# Fitting an antibody to a charged surface of helices, loops and strand

How does an antibody grip a surface where acidic and basic side chains lie close together and compete with water for partners? That is the problem at this site on an NAD(P)-binding domain-containing protein from Sordariomycetes. Every structure and outcome here is computed, and none is confirmed by experiment.

Target sequence: MSTVLVAGGTGSIGRAIVEALVEQGKFKVTVLGRKSNAELEERLGARVIATDYGTVDGLVSILEENKVDTVISALGGLAPPDAEKALIHAAEASSVTRRFIPSVFGVKYRPEYA

Starting antibody Fv: VH: QVQLQQSGPGLVKPSGTLSLTCAVSGASISRGGLWSWVRQSPGRGLEWIGGINKDGETYYSPSLKSRVTMSVDQPKNQFSLHLTSVTAADTAVYYCARTNTIGIYWGQGTLVTVSS VL: DIQLTQSPSSLSVSVGDRVTITCRASQAIGKDLAWYQQKPGKAPKLLLYAASTLHSGVPSRFSGSGSGTDFTLTISSLQPEDFATYYCQHNDLPLFFGGGTKVEIK

Co-folded model of the target and the binder:
């Protein structure tokens, strides 16, 4: 199963992306957020990894340990400064990550969140 | 509060086809990820048979894939299993289940016996 | 194919005992391992996922550990409702199960 990571996946837009991927039943979905617990993960149908986006190396470790093929950014204005830049650098450095999709406004798959 | 209710014959003749249907209530089948069948027998334990998503894409156990087909009926909120060319070794409790990246959420199961 | 070997196949224990069950994978599976509890005549129920995360509503006396090939389920103080069979499961397609560990009253 392909592994897709959604950064900011617990926010309103990110959650819609996560839910759409989970509904397809063919992806392992991992979410980056501020906190994690079993109730949240089971509601989403996806693993949630807490991060502060503090270092590129820390993000590379998350991507490689979880075998993340594709990163989707749903980071918004409440994300830490430079979080998306750090995530792009981490996706570039990761030995397993092959695709980075910037925020939902840059992605053409708009299933109208159906 | 998703509920899974199985139906189908509990007795199947050797060389026949085992056919089961699982009705889903409390949620739409389109929201569940992968809808699976798992069987359990005293001799083989638990064995995943396969799964199907809302779009009809199937994933089958390598050991069973030559005999297995599955289907999904979104309007009826149901999914089905067909296992062909059955023998006594296919006697088991069959479970339908919802599967996602967290785990397996099981129905109650039903015994299917393959016997003359 | 992944093979999961559980040990022991059965245990005779008393209420209050600490119970440890192991599951060994034939190759590294990261943390893609779940644990299920099954009582006679009932379907399995999810206890833990991702090796160590408790399913919502599962008592804290249950815990899991491990990564790679070696995994452990622990019950810190066995309760009467914990007599059951426990299964580990590799939670990636195709799905594979361990052979089970039956926990019985002594």
């Amino acid at each position: 199963m392909s592994t897709v990571l959604v950064a900011g996946g617990t926010g309103s837009i990110g959650r819609a992306i996560v839910e759409a991927l989970v509904e397809q039943g063919k992806f392992k979905v991992t979410v980056l957020g501020r906190k994690s617990n079993a109730e949240l993960e089971e509601r989403l149908g996806a693993r949630v990894i807490a991060t502060d986006y503090g270092t590129v190396d820390g993000l590379v470790s998350i991507l490689e340990e979880n075998k993340v093929d594709t990163v989707i950014s749903a980071l918004g204005g409440l994300a830490p400064p430079d979080a998306e830049k750090a995530l792009i650098h981490a996706a570039e450095a990761s030995s397993v990550t092959r695709r980075f999709i910037p925020s939902v406004f840059g992605v053409k798959y708009r299933p109208e969140y159906a | 509060q998703v509920q899974l209710q199985q139906s189908g014959p509990g007795l199947v003749k050797p060389s026949g086809t085992l056919s089961l249907t699982c009705a889903v209530s409390g949620a739409s089948i389109s929201r569940g990820g992968l809808w699976s069948w798992v069987r359990q027998s005293p001799g083989r334990g638990l064995e995943w048979i396969g799964g199907i998503n809302k779009d009809g894409e199937t994933y089958y156990s390598p050991s069973l894939k030559s005999r297995v087909t599955m289907s999904v009926d979104q309007p009826k909120n149901q999914f089905s299993l067909h296992l062909t060319s059955v023998t006594a070794a296919d006697t088991a409790v069959y479970y339908c289940a919802r599967t996602n990246t967290i785990g397996i959420y099981w129905g109650q199961g039903t015994l299917v016996t393959v016997s003359s | 194919d992944i093979q999961l070997t559980q040990s022991p196949s059965s245990l005779s224990v008393s209420v209050g005992d600490r119970v440890t069950i192991t599951c060994r994978a034939s190759q590294a599976i990261g943390k893609d391992l779940a644990w299920y509890q099954q009582k006679p005549g009932k379907a399995p129920k999810l206890l833990l996922y991702a090796a160590s995360t408790l399913h919502s509503g599962v008592p804290s006396r249950f815990s899991g550990s491990g990564s790679g090939t070696d995994f452990t389920l622990t019950i810190s103080s066995l309760q009467p409702e914990d007599f059951a069979t426990y299964y580990c499961q590799h939670n990636d397609l195709p799905l594979f199960f361990g052979g089970g560990t039956k926990v019985e009253i002594k």

Numbering runs sequentially along each chain. Antibody residues carry VH or VL, and bare residue names belong to the target. Each design is built from, and compared with, the best design so far.

## The helix face and the neighbouring strand

Q: True or false: VH R31K/VL H55R changes predicted binding very little.

A: False; predicted binding improves. VH K31 keeps the arginine's salt bridge to E23. VL R55 replaces histidine's hydrogen bond to E42 with a salt bridge, and VH Y105 gains a hydrogen bond there. Charge pairing plausibly helps, though neither swap is tested alone. Both carry forward.

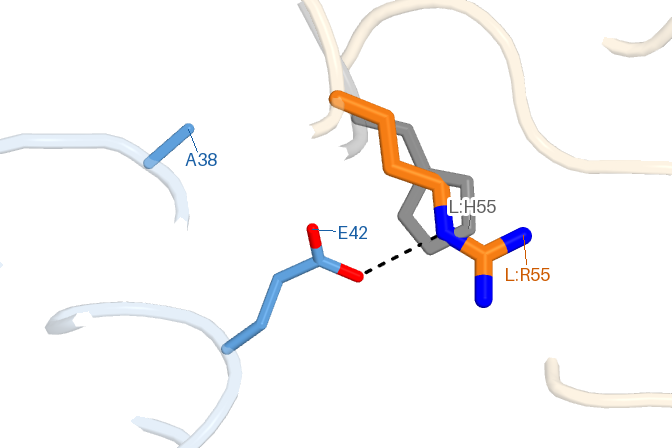
VL H55R near A38 and E42, with the old side chain gray, the new one orange and target residues blue. Each close-up shows one of several predicted models, with close polar atoms joined by dashes; a bond that most other predictions lack is treated as absent in the text.

Q: Does VH G32N/G33M leave predicted affinity intact?

A: Yes, it stays about level. Both glycines offer little contact. VH M33 reaches M1, while VH N32 only grazes V22 and E23. The added contact brings no clear gain, and neither swap is kept.

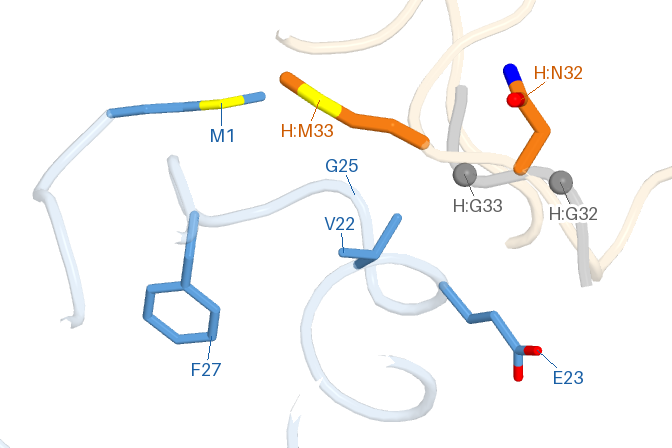
VH G32N/G33M near M1, V22 and E23.

Q: Which way does VH G32N/T101N shift affinity?

A: Upward; affinity likely rises. VH N32 now hydrogen-bonds to the R43 backbone. Threonine at VH 101 bonds to the G45 backbone; asparagine holds G45 through its own main chain and adds bonds to the F27 and V29 backbone. Its amide, both donor and acceptor, seems suited to exposed main chain. Both swaps carry forward.

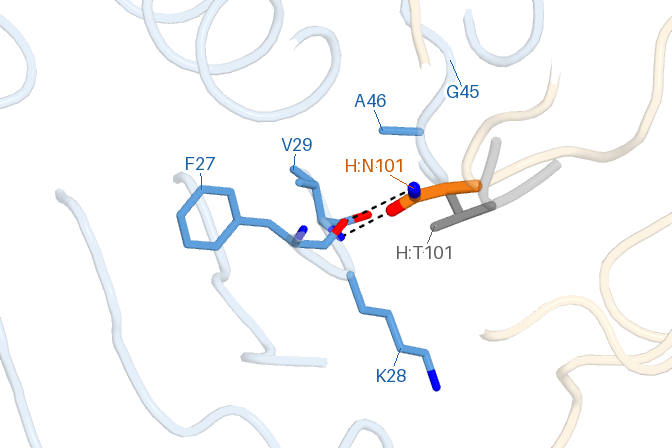
VH T101N near F27, K28, V29 and G45.

Q: True or false: VH Y105V/VL D32F barely alters predicted binding.

A: False; predicted binding deteriorates sharply. Valine loses the tyrosine's hydrogen bond to E42. VL F32 lies against K28, N66 and K67 but cannot replace aspartate's salt bridge to K28. The extra surface apparently fails to repay the lost polar bonds.

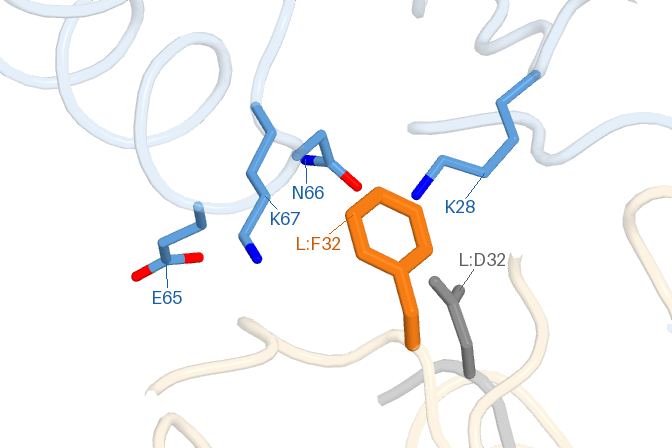
VL D32F near K28, N66 and K67.

## The heavy-chain loops

Q: Does predicted affinity survive VH D55S/N100F?

A: No, it drops steeply. Serine gives up aspartate's hydrogen bond to Q24. VH 100 leaves G45 to rest its new ring on M1, F27 and K28, while the VH N101 bond to G45 and the VH Y105 bond to E42 disappear. The bulk may displace CDR-H3.

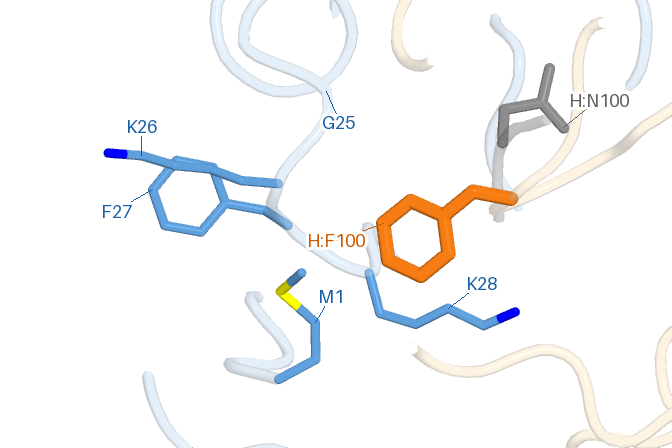
VH N100F near M1, F27 and K28, with the old binder laid onto the new pose.

Q: In which direction does VH N32G/Y59D move affinity?

A: Neither; affinity is likely about unchanged. The bond to the R43 backbone and the tyrosine's contact with K26 vanish, while VH E57 regains a salt bridge to K26. This hints that VH T101N matters more than VH G32N in their shared gain. The best design so far stands.

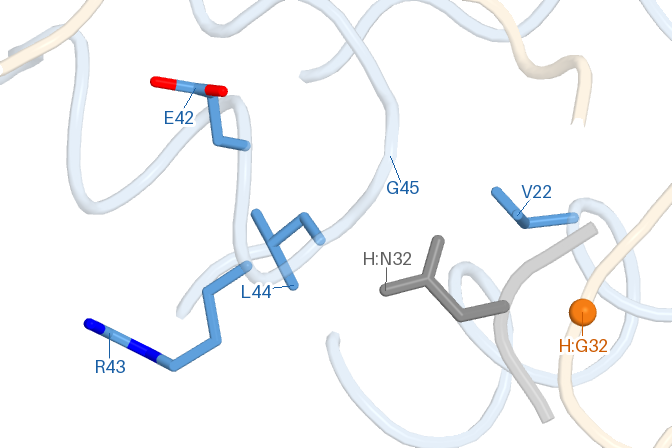
VH N32G near R43, L44 and G45.

Q: True or false: VH N32I/Y105I has little effect on modelled binding.

A: False; modelled binding weakens. VH I32 loses the R43 bond and merely brushes V22 and E23, and VH I105 loses hold of E42. Since the R43 bond appears dispensable, the missing tyrosine is the likelier cause.

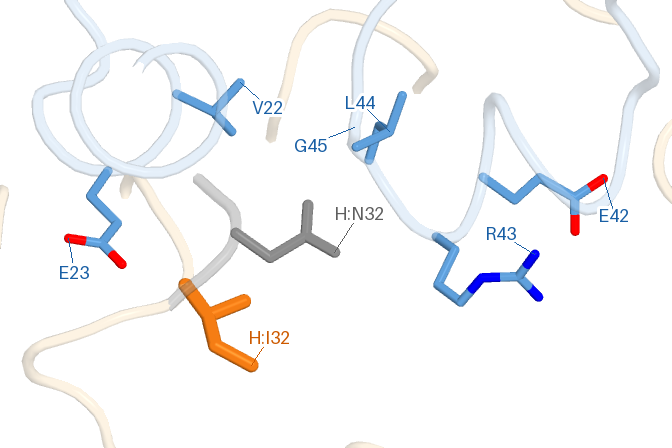
VH N32I near V22, E23 and R43.

## The charged contacts and CDR-H3

Q: Does VH S30N/VL R55N preserve predicted affinity?

A: No, it falls sharply. VH 30 only skims E23 either way. The short, neutral VL N55 loses the salt bridge to E42, and VH I102 and VH Y105 also let go of that glutamate. The arginine may organize this whole cluster.

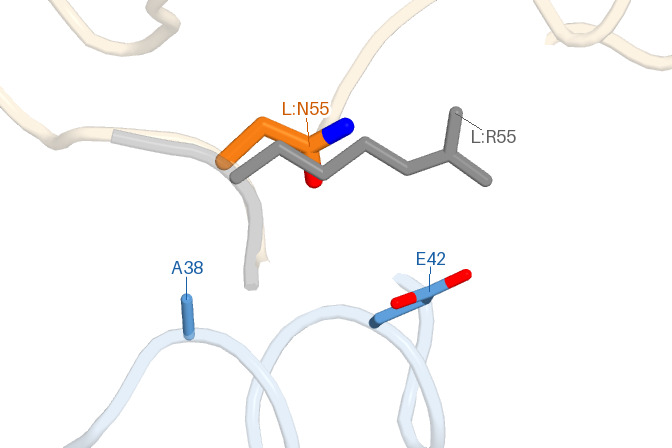
VL R55N near A38 and E42.

Q: Predict how VH N101Y/Y105H shifts affinity.

A: Downward; affinity likely drops. VH Y101 lies along G45, A46 and R47 without asparagine's backbone bonds, and the shorter VH H105 makes no lasting contact with E42. Either loss could be responsible.

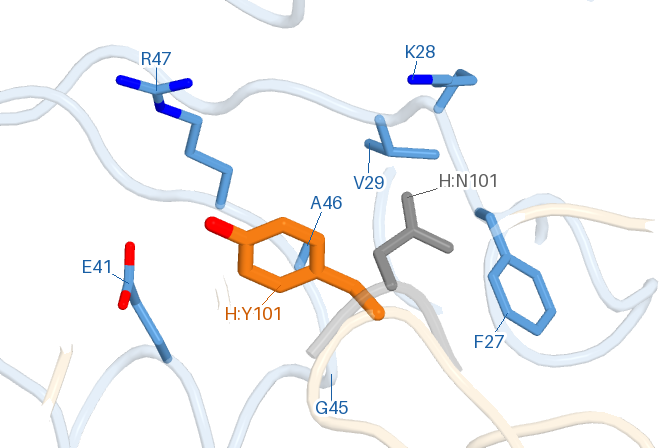
VH N101Y near V29, G45, A46 and R47.

Q: True or false: VH D55H/VL D32N changes predicted binding very little.

A: False; predicted binding declines. Histidine drops the hydrogen bond to Q24. VL N32 has nearly aspartate's shape but no charge, and its salt bridge to K28 fades to a glancing touch. Charge probably matters here, although the two losses cannot be separated.

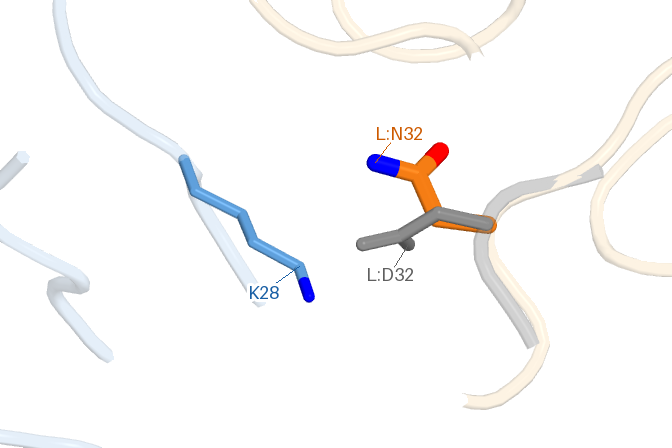
VL D32N beside K28.

Q: Does VH N53K/VL R55Y leave predicted affinity intact?

A: No, it drops steeply, and the complex cannot be modelled reliably. The swaps remove an asparagine bonded to the Q24 backbone and the arginine paired with E42. Without a trustworthy structure, what the new side chains do is unknown.

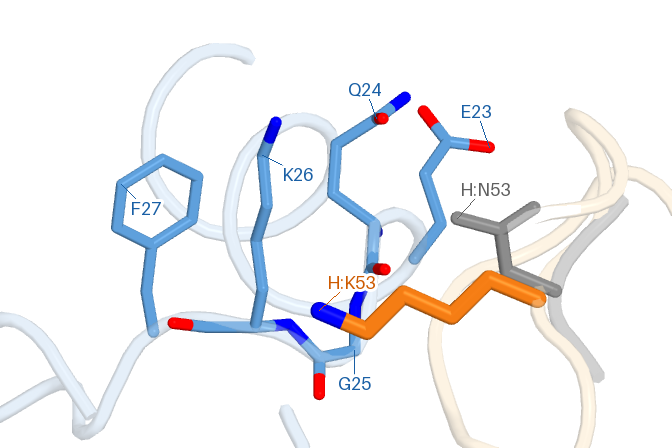
VH N53K near Q24, G25 and K26, with the variant laid onto the earlier design's pose.

Q: Which way does VH N101Q/Y105G shift affinity?

A: Downward; affinity likely falls. Glutamine still bonds to the V29 backbone, but the bonds to F27 and G45 go, perhaps because it is too long. Glycine at VH 105 offers E42 nothing, so the blame may be shared.

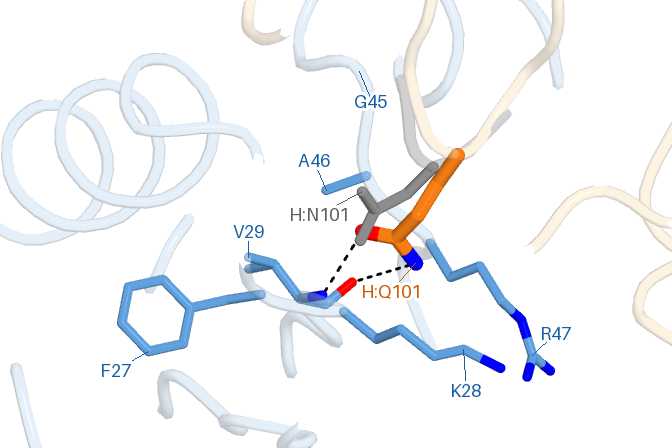
VH N101Q near F27, V29 and G45.

Q: True or false: VH N32E/N100Q makes little difference to predicted binding.

A: False; predicted binding deteriorates greatly, and no dependable arrangement emerges. The replaced asparagines contact the R43 backbone and G45. Longer side chains might crowd the site, but there are no reliable new contacts to check this against.

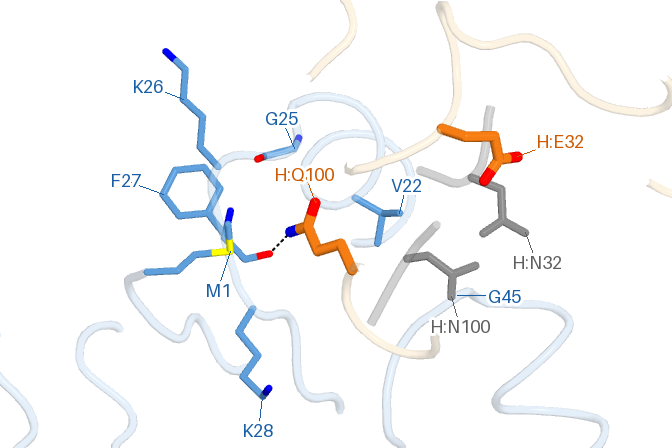
VH N32E/N100Q near V22, K28 and G45.

## The N-terminal patch, the G25 loop and the helix face

Q: Does VH G33M/VL Y49F preserve predicted affinity?

A: It actually increases it. Methionine covers M1 and V22, nonpolar surface that glycine leaves largely unused. VL F49, a framework residue, loses tyrosine's hydrogen bond to E41 but keeps A38 and E41 and adds contact with E42. VH N53 gains a bond to the G25 backbone. VH G33M brings no gain in its earlier pairing, so credit is uncertain. Both swaps carry forward.

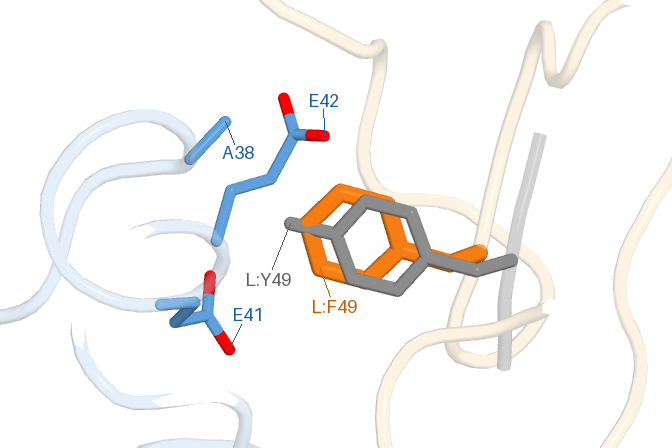
VL Y49F near A38, E41 and E42.

Q: Predict how VH N53T/Y59F shifts affinity.

A: Sharply downward; affinity likely drops a long way. Threonine still touches G25 but loses asparagine's bonds to the Q24 and G25 backbone. Phenylalanine stays against M1 but loses tyrosine's bond to G25. The loop's main chain is plausibly left short of partners, and the salt bridge from VL D92 to K28 also goes.

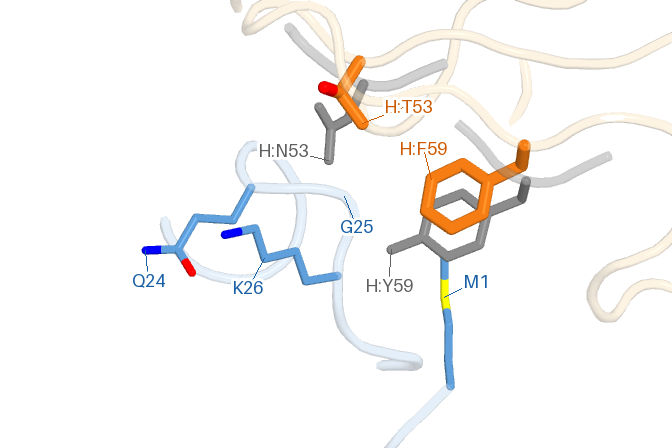
VH N53T/Y59F near M1, Q24 and G25.

Q: True or false: VH K54R/Y59F changes predicted binding very little.

A: True. Arginine forms a salt bridge with E23, which lysine only grazes, while VH F59 again loses the G25 bond. This points to VH N53T as the costly swap in the previous design, unless the new bridge masks a loss. Neither swap is kept.

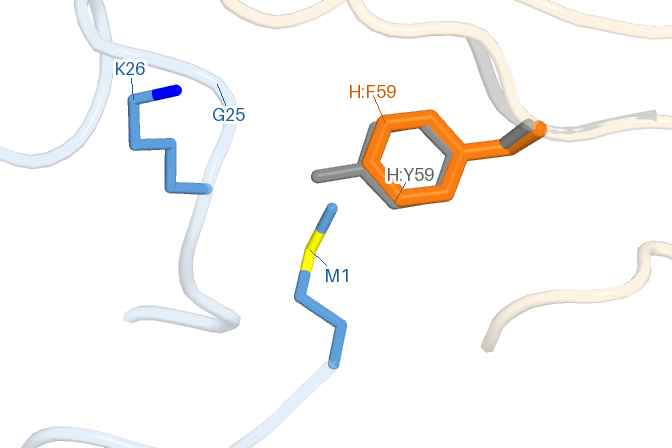
VH Y59F near M1, G25 and K26.

## What this target wants

The best design overall carries VH R31K/G32N/G33M/T101N and VL Y49F/H55R. It is predicted to bind far better than the start, with a confidently modelled interface.

Its sequence: VH: QVQLQQSGPGLVKPSGTLSLTCAVSGASISKNMLWSWVRQSPGRGLEWIGGINKDGETYYSPSLKSRVTMSVDQPKNQFSLHLTSVTAADTAVYYCARTNNIGIYWGQGTLVTVSS VL: DIQLTQSPSSLSVSVGDRVTITCRASQAIGKDLAWYQQKPGKAPKLLLFAASTLRSGVPSRFSGSGSGTDFTLTISSLQPEDFATYYCQHNDLPLFFGGGTKVEIK

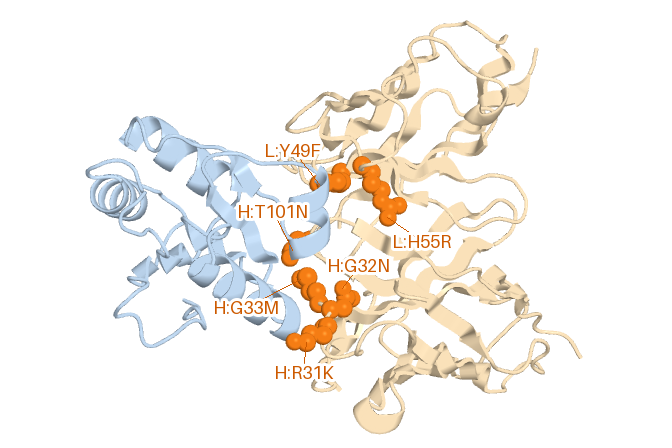
The final complex, with the target pale blue, the binder pale orange and side chains that differ from the start as orange spheres.

The predictions favor matched charges: arginine at VL 55 for E42, a basic residue at VH 31 for E23, and aspartate at VL 32 for K28. VL D92 and VH E57 add pairings with K28 and K26. Tyrosine at VH 105 supports the E42 cluster.

They also favor compact amides against exposed backbone: VH N53 at Q24 and G25, VH N101 at V29 and G45, and VH N100 beside G45. Nonpolar side chains suit VH 33 over M1 and V22, and VH 102 and VL 49 against the helix bearing E41 and E42. VH 32, VH 54 and VH 59 appear to tolerate some change.

Because swaps come in pairs, each preference is an inference. The predictions argue against neutralizing the partners of E42 or K28, enlarging VH 100 or VH 101, replacing VH N53, VH D55 or VH Y105, and trading well-placed polar bonds for mere bulk.